Designing a nanobody against ribosomal silencing factor RsfS

The target is RsfS from Candidatus Tectomicrobia: MLSIEEKTRICALAADSRKANGILVLDVGPLSSIADRFLICSGSSDRQVRAIADAIREELSKQGEKPLAVEGYDQGTWILIDCADLILHVFDDETREFYNLEHLWHQAAKIDVAGLSPAPVAGG

The starting binder is a 126-residue nanobody: EVQLVESGGGLVQAGDSLRLSCTASGRTRGIYGMAWFRQAPGKEREFVSVINLITGKTDYADSVRGRFSISADSAKNTVYLQMNSLKPEDTAVYYCAVDRYSPTTVSREPEKYDHWGQGTQVTVSS

Structure prediction before any mutation:
């Protein structure tokens, strides 16, 4: 079983490899027993959202990790991948704004992940 | 395995308020929602309220909407049911249940809940 640090990095880099927007990692463990961390990101289309989720699942599978649940894959507007201590939320941009999990979980500390590409808005 | 412990039940008069608590312990990973159901003697268990622990989405049975309020303290693995303006027809054993199948939404269906508490009695005298 991967450590939470390894799992977070692998999933964030996988999302980044598919040009995910706004990769954000929240330390939710102090606030909830559902998981230790959320990783939130988005794609500009359902195709990109599914591609991001595919990349995450492929990298986890290489490490022998099997998710507890995967929801919303066919719709491609919010794909949730529950990896026990880490839950991945891959939205399209509109759905991300609508649910605004960042606001709901605003008390969670943000965790930096090294090695990610610069944000597209910042010149990525 | 998960263990659910309800508390806060009791005997009250019509018009009073009560607050029920349900705390989950043990294996709590994969619990996406927590719900309250109730069962009066000789009746089937009926849905009361539910909250999704990821999104905060809630739902209520029509008979309690506006009087009952569900909330969660996720750090304590605890959900609460604030019951205001209690009526004799609210008399029942109240059960807490967990949903491991609906990570982004909520369900009123008892078949979606595979772990249940032992219940706490609420009795509302006229």
């Amino acid at each position: 079983m991967l450590s939470i640090e390894e799992k977070t990095r692998i999933c964030a880099l996988a999302a980044d490899s598919r040009k995910a927007n706004g990769i954000l990692v929240l330390d939710v463990g102090p606030l909830s027993s559902i998981a230790d961390r959320f990783l939130i990101c988005s794609g500009s289309s359902d195709r990109q959202v599914r591609a991001i989720a595919d990349a995450i699942r492929e990298e986890l599978s290489k490490q022998g990790e099997k998710p507890l649940a995967v929801e919303g894959y066919d719709q491609g507007t919010w794909i949730l991948i529950d990896c026990a201590d880490l839950i991945l939320h891959v939205f399209d941009d509109e759905t991300r704004e609508f649910y605004n999990l960042e606001h709901l979980w605003h008390q969670a500390a943000k965790i930096d992940v090294a090695g990610l590409s610069p944000a597209p808005v910042a010149g990525g | 395995e998960v263990q659910l412990v309800e508390s806060g039940g009791g005997l009250v008069q019509a018009g009073d308020s009560l607050r029920l608590s349900c705390t989950a312990s043990g294996r709590t990973r994969g619990i996406y929602g927590m719900a309250w159901f109730r069962q009066a003697p000789g009746k089937e268990r009926e849905f009361v309220s539910v909250i999704n622990l990821i999104t905060g989405k809630t739902d209520y049975a029509d008979s309690v909407r506006g009087r009952f309020s569900i909330s969660a303290d996720s750090a304590k693995n605890t959900v609460y049911l604030q019951m205001n303006s209690l009526k004799p027809e609210d008399t029942a054993v109240y059960y807490c249940a967990v949903d491991r199948y609906s990570p982004t939404t909520v369900s009123r269906e008892p078949e979606k809940y595979d772990h249940w508490g032992q219940g706490t009695q609420v009795t509302v005298s006229s």

The site on the target includes a loop from L31 to D36, strands carrying hydrophobic F38, W78 and L80 alongside acidic E71 and D82, and helical residues Y99, L101, L104 and W105. Numbering runs sequentially along each chain, without an antibody numbering scheme. All structures and binding outcomes here are computed, and none is measured.

Each candidate adds mutations to the best design so far, called the parent sequence.

1. Will R29->N + Y101->D let the binder engage the target more strongly? Prediction: No, far less strongly. In the parent sequence, R29 of CDR1 forms a salt bridge with target D36, hydrogen-bonds to the backbone of target S33, and rests against target I34 and A35. Asparagine lacks that reach and charge, while aspartate at binder position 101 may repel target E71. The candidate has no reliable modelled pose, so both explanations are inferences.

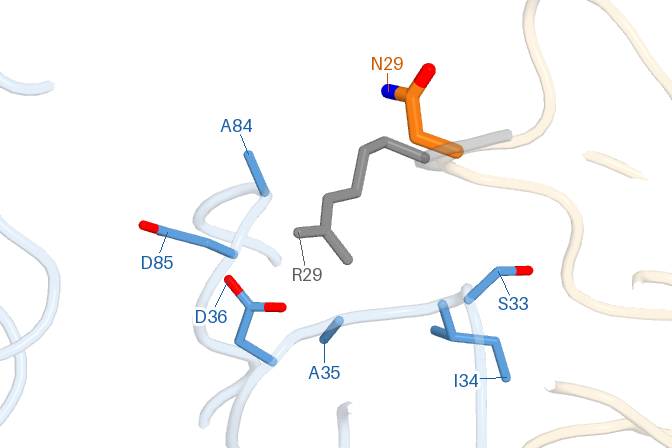
R29->N beside target S33, I34, A35 and D36, with the old side chain gray, the new one orange and target residues blue. The close-ups each come from a single predicted structure, whose polar contacts are dashed; a bond that most other predictions lack is treated as absent in the text.

2. Assuming the T28->S + G30->R candidate were built, would it be expected to beat the parent sequence? Prediction: Probably not; it would fall short. The new arginine reaches target L68, but serine does not keep threonine's hydrogen bond to target S33. Binder R29 also loses its bond to that residue, although framework S74 gains one. The pair seems to unsettle the way CDR1 sits.

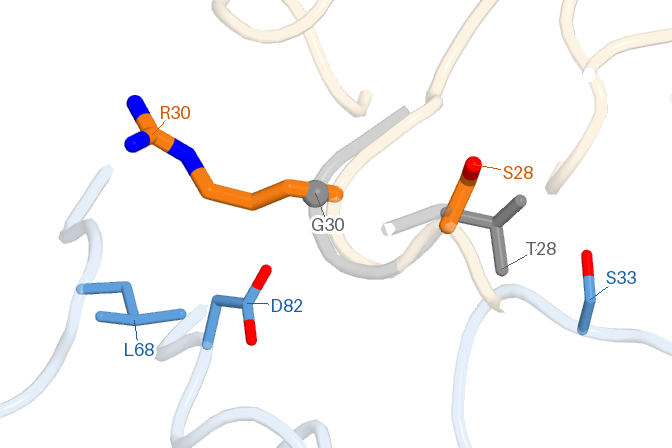
T28->S + G30->R with target S33, L68 and D82.

3. Is R29->P + T104->Y deleterious to modelled binding? Prediction: Yes, severely. Proline cannot supply arginine's salt bridge and constrains the backbone. In CDR3, tyrosine puts a large ring where threonine fits against target W78 and L80. Either could be responsible, and no dependable pose emerges to tell them apart.

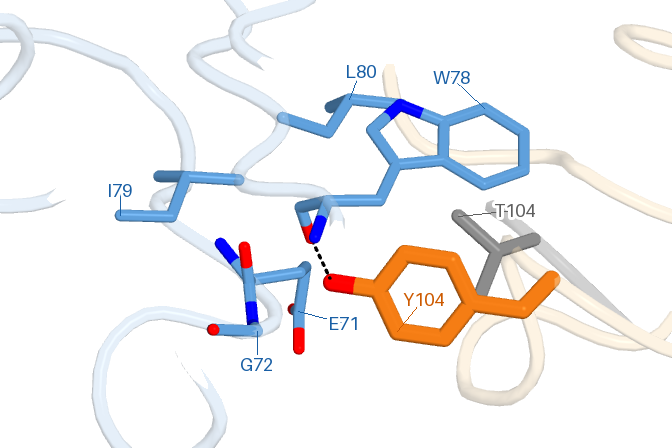
T104->Y with target E71, W78 and L80.

4. Up, down or flat: how does R29->A + L53->P + I54->F affect binding? Prediction: Far down. Besides removing the arginine, this alters two CDR2 residues that lie against target I34, with binder I54 also meeting target F38. Proline may distort the loop and phenylalanine may crowd it, but the complex is too uncertain to show new contacts.

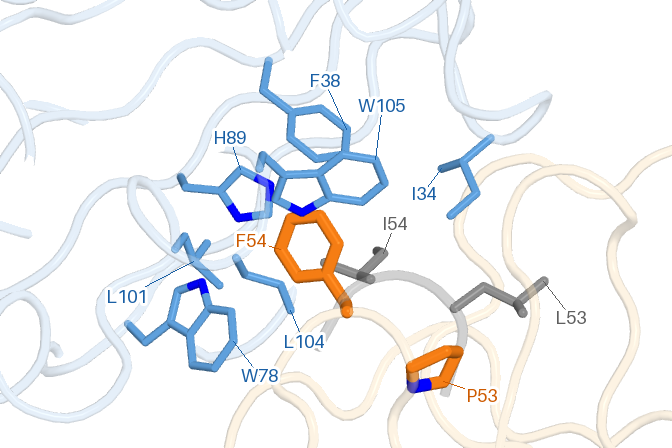
L53->P + I54->F with target I34, F38, W78 and W105.

5. Will I54->V + Y101->H give the binder a stronger hold? Prediction: No, a weaker one. Valine keeps the backbone hydrogen bond to target W105 but loses isoleucine's packing against target I34 and F38. Histidine, like tyrosine, only grazes target E71. The shorter side chain at binder position 54 is the likelier cause, since one methyl group can matter in a hydrophobic patch.

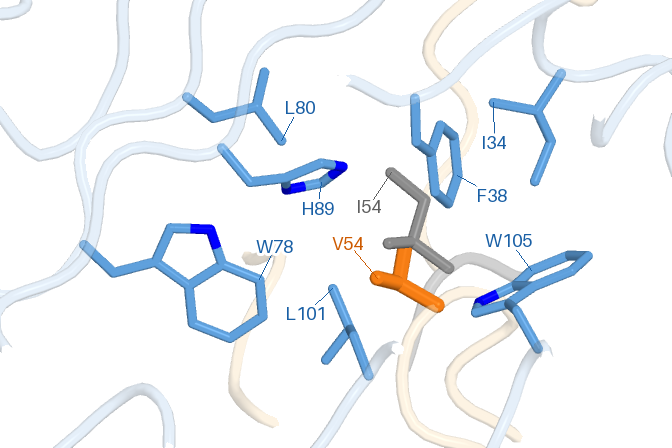
I54->V with target I34, F38, H89 and W105.

6. If built, would T55->D + K57->R outperform the parent sequence at binding? Prediction: Most likely, yes. In CDR2, aspartate keeps threonine's contact with target W78 and adds target Y99. Where lysine has no lasting partner, arginine lies against that same tyrosine and hydrogen-bonds to it, plausibly helped by its flat, donor-rich tip. Both mutations enter the parent sequence.

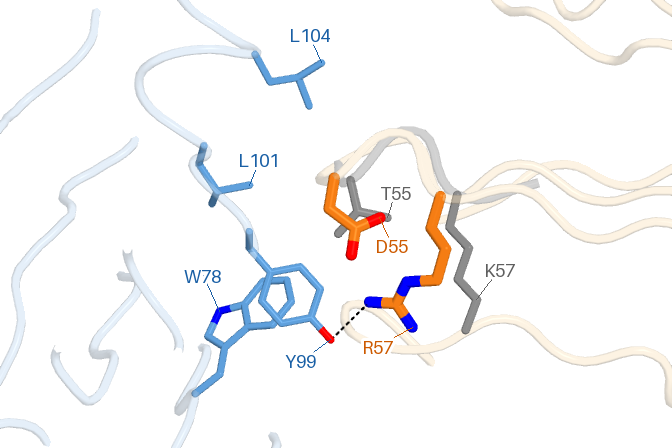
T55->D + K57->R with target W78, Y99, L101 and L104.

7. Does I31->L + L53->Y harm binding? Prediction: Yes, greatly. Leucine in CDR1 stays at the fringe of target I34. Tyrosine, replacing a leucine that only skims target W105, settles against target I34, while binder I54 loses its contact there. Hydrogen bonds from binder R29 to target S33 and binder R57 to target Y99 also vanish, suggesting that the ring displaces more useful interactions.

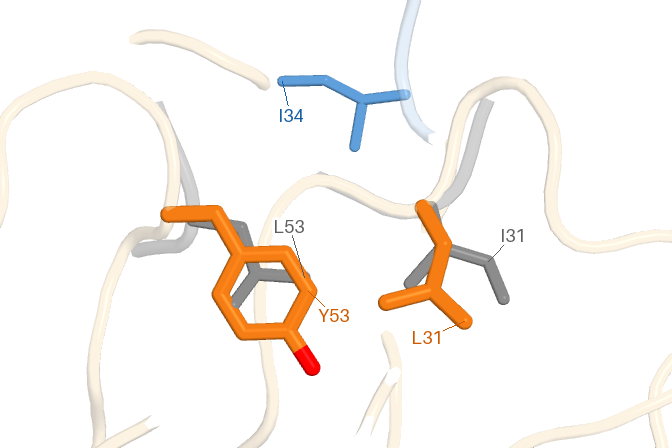
I31->L + L53->Y with target I34.

8. Does binding go up, go down or stay flat with D55->V + Y101->S + T104->S? Prediction: Down, by a wide margin. Valine keeps target W78 but trades target Y99 for L101, and binder R57 lets go of that tyrosine too. Binder S101 makes no stable contact, while S104 gains hydrogen bonds to target E71 but leaves target L80. The polar gains apparently fail to cover the losses.

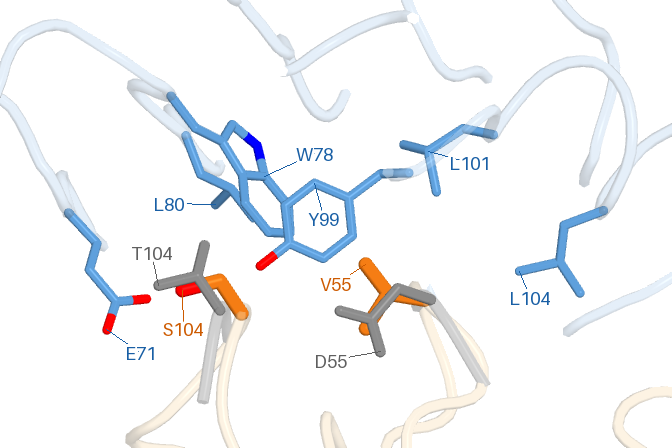
D55->V + T104->S with target E71, W78, L80, Y99 and L101.

9. Will N52->K + S102->G let the binder engage RsfS more strongly? Prediction: Yes, more strongly. Neither old residue touches the target consistently; nor does lysine, and glycine merely brushes target E71. However, binder T104 and T105 now hydrogen-bond to that glutamate, while binder D55 and R57 release target Y99. The benefit looks indirect, perhaps through a repositioned CDR3. Both mutations are carried forward.

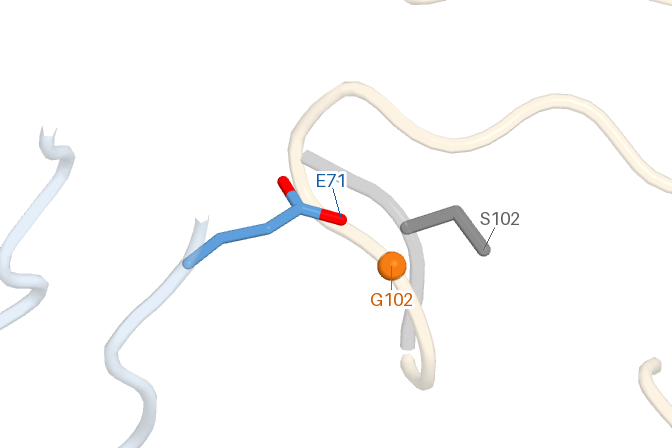
S102->G with target E71.

10. Would a binder carrying R29->A + T104->W + T105->S beat the parent sequence? Prediction: Probably not; it would fall far short. Alanine cannot pair with target D36, and the other mutations replace both threonines bonded to target E71, one with a much bulkier residue. No trustworthy pose results, as with the earlier candidates lacking binder R29, which casts suspicion on that shared loss.

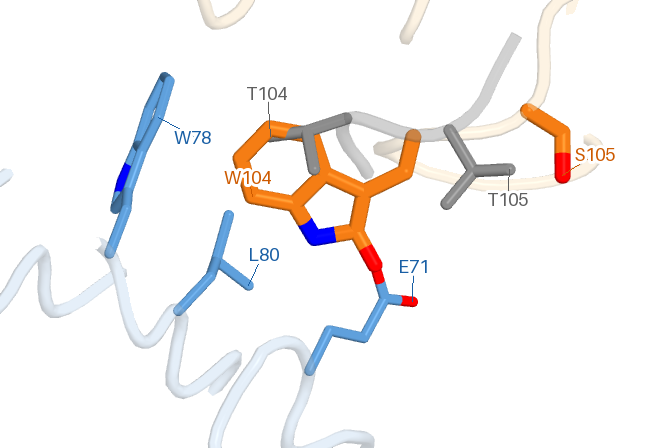
T104->W + T105->S with target E71, W78 and L80.

11. Is G56->V + G102->L deleterious to binding? Prediction: No, it is roughly neutral. Valine gives up glycine's faint touch on target L104, and leucine remains as marginal to target E71 as the glycine it replaces. Binder Y32 gains contact with target I34, and binder I54 with target W78, without evident benefit. The parent sequence stays.

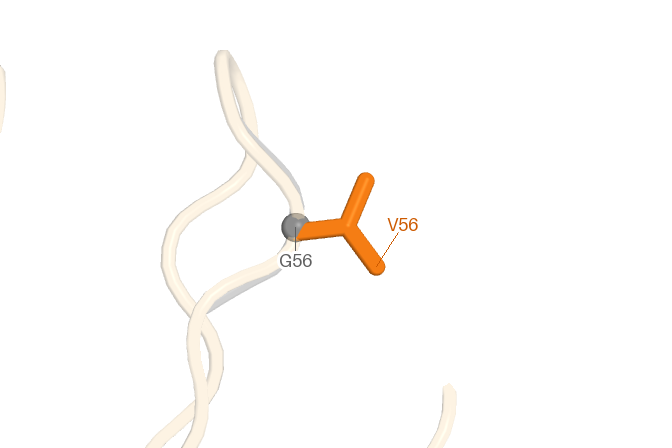
G56->V, with no target residue near enough to be drawn.

12. Up, down or flat: where does G102->L + T105->V take binding? Prediction: Flat. Leucine again only skirts target E71. Valine resembles threonine in shape but has no hydroxyl, and the hydrogen bond from binder position 105 to that glutamate disappears. That bond seems to be worth little, perhaps because water competes for it. Neither mutation is kept.

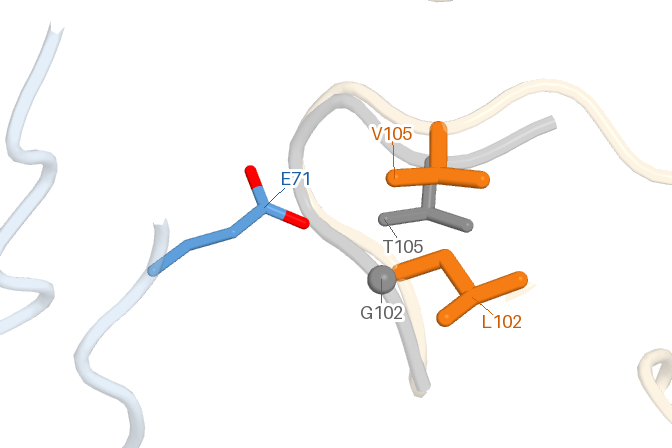
G102->L + T105->V with target E71.

13. Will Y32->R + D55->H + P103->L strengthen binding? Prediction: No, it weakens it sharply. Arginine replaces tyrosine's hydrogen bond and packing at target D82 with a salt bridge, and bonds to the backbone of target I34. Histidine stays on target W78. Leucine loses proline's contact with target A69 but adds target D82 and a backbone bond to target E71. These contacts do not explain so large a drop.

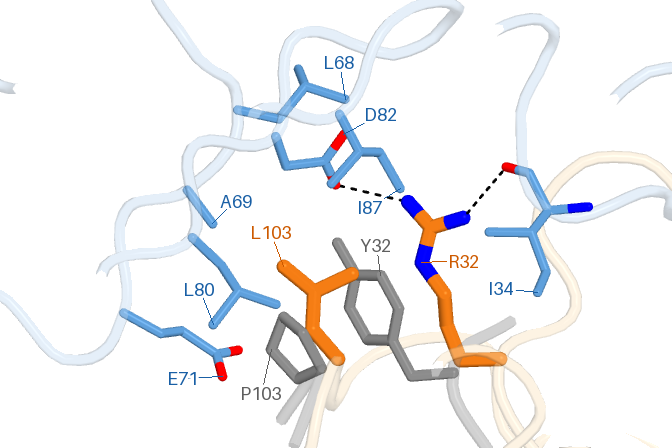
Y32->R + P103->L with target I34, A69, E71, L80 and D82.

14. Assuming G102->K + P103->L were made, would it bind better than the parent sequence? Prediction: Probably not; it would trail badly. Lysine forms no salt bridge with target E71, leucine again loses target A69, and binder T105 loses its hydrogen bond to the glutamate. Both candidates without binder P103 fare poorly, so its rigid ring may shape CDR3, though neither tests it alone.

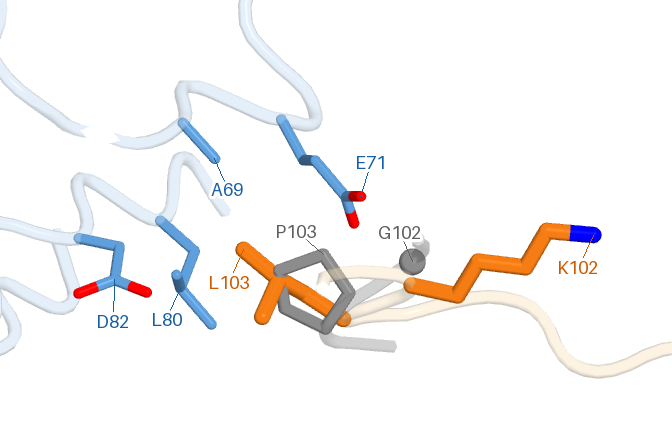
G102->K + P103->L with target A69, E71, L80 and D82.

15. Is R29->H + D55->G damaging to binding? Prediction: Yes, very. Histidine bonds to the backbone of target I34 and touches target A84, but the salt bridge to target D36 and the bonds to target S33 and A84 are gone. Glycine gives up aspartate's packing against target W78. A shorter, mostly neutral histidine appears a poor substitute for arginine, though both mutations may contribute.

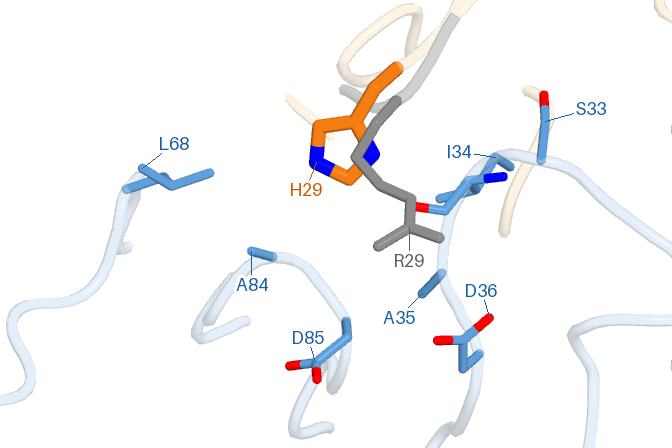
R29->H with target S33, I34, D36 and A84.

16. Up, down or flat: what does G56->M + G102->S + T104->I do to binding? Prediction: Up. Methionine lies against target L104, which glycine hardly reaches, and serine stays peripheral to target E71. Isoleucine loses threonine's side-chain bond to that glutamate but keeps the backbone bond, and extends its packing from target W78 to E71 and L80. Binder I54 also gains target W78. Fuller hydrophobic contact plausibly explains the gain, and all three mutations are kept.

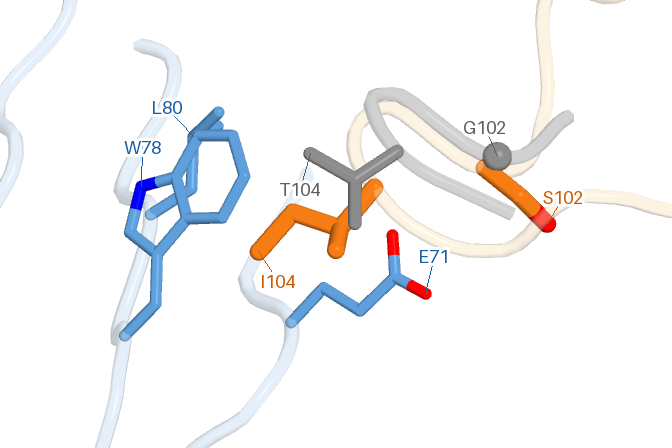
G102->S + T104->I with target E71, W78 and L80.

The best design overall is candidate 16, which has a confidently modelled interface and is predicted to bind far better than the start. It carries N52->K + T55->D + G56->M + K57->R + T104->I, with position 102 back at its original serine.

Its sequence is: EVQLVESGGGLVQAGDSLRLSCTASGRTRGIYGMAWFRQAPGKEREFVSVIKLIDMRTDYADSVRGRFSISADSAKNTVYLQMNSLKPEDTAVYYCAVDRYSPITVSREPEKYDHWGQGTQVTVSS

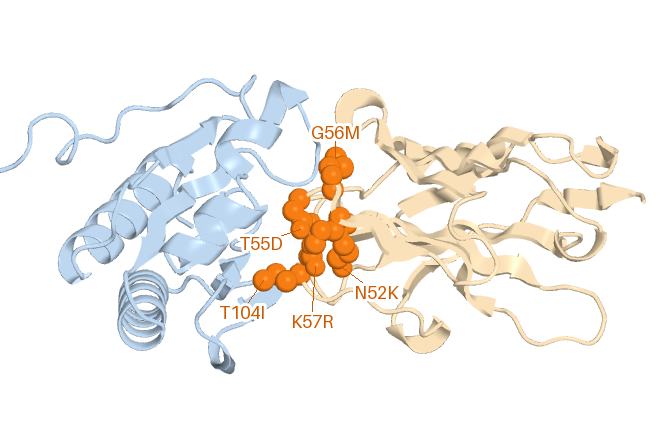
The whole final complex, with the target pale blue, the binder pale orange and side chains that differ from the start as orange spheres.

What, then, does this target want from a binder? In CDR1, the predictions favor arginine at position 29, long enough to pair with target D36 while bonding to the backbone of target S33 and A84. Every candidate replacing it does much worse, although always with other mutations present. Beside it, the best design retains binder T28 and Y32, whose hydroxyls suit target S33 and D82.

In CDR2, the predictions favor isoleucine at position 54, nestled among target I34, F38, W78, H89 and L101. Binder D55 and R57, favored as a pair, cover target W78 and Y99, and the long, flexible M56 reaches target L104. In CDR3, they favor proline at 103 and a medium, branched side chain at 104 against target W78 and L80, with backbone hydrogen bonds to target E71.

The changes to avoid, judging from combined mutations, are removing binder R29 or P103, shortening I54, and adding bulk at binder positions 30 or 53. Aromatic residues at binder positions 54 and 104 appear only alongside loss of R29, so their own effect is unresolved. A new contact is not enough by itself, since several candidates gain one and are still predicted to bind less well.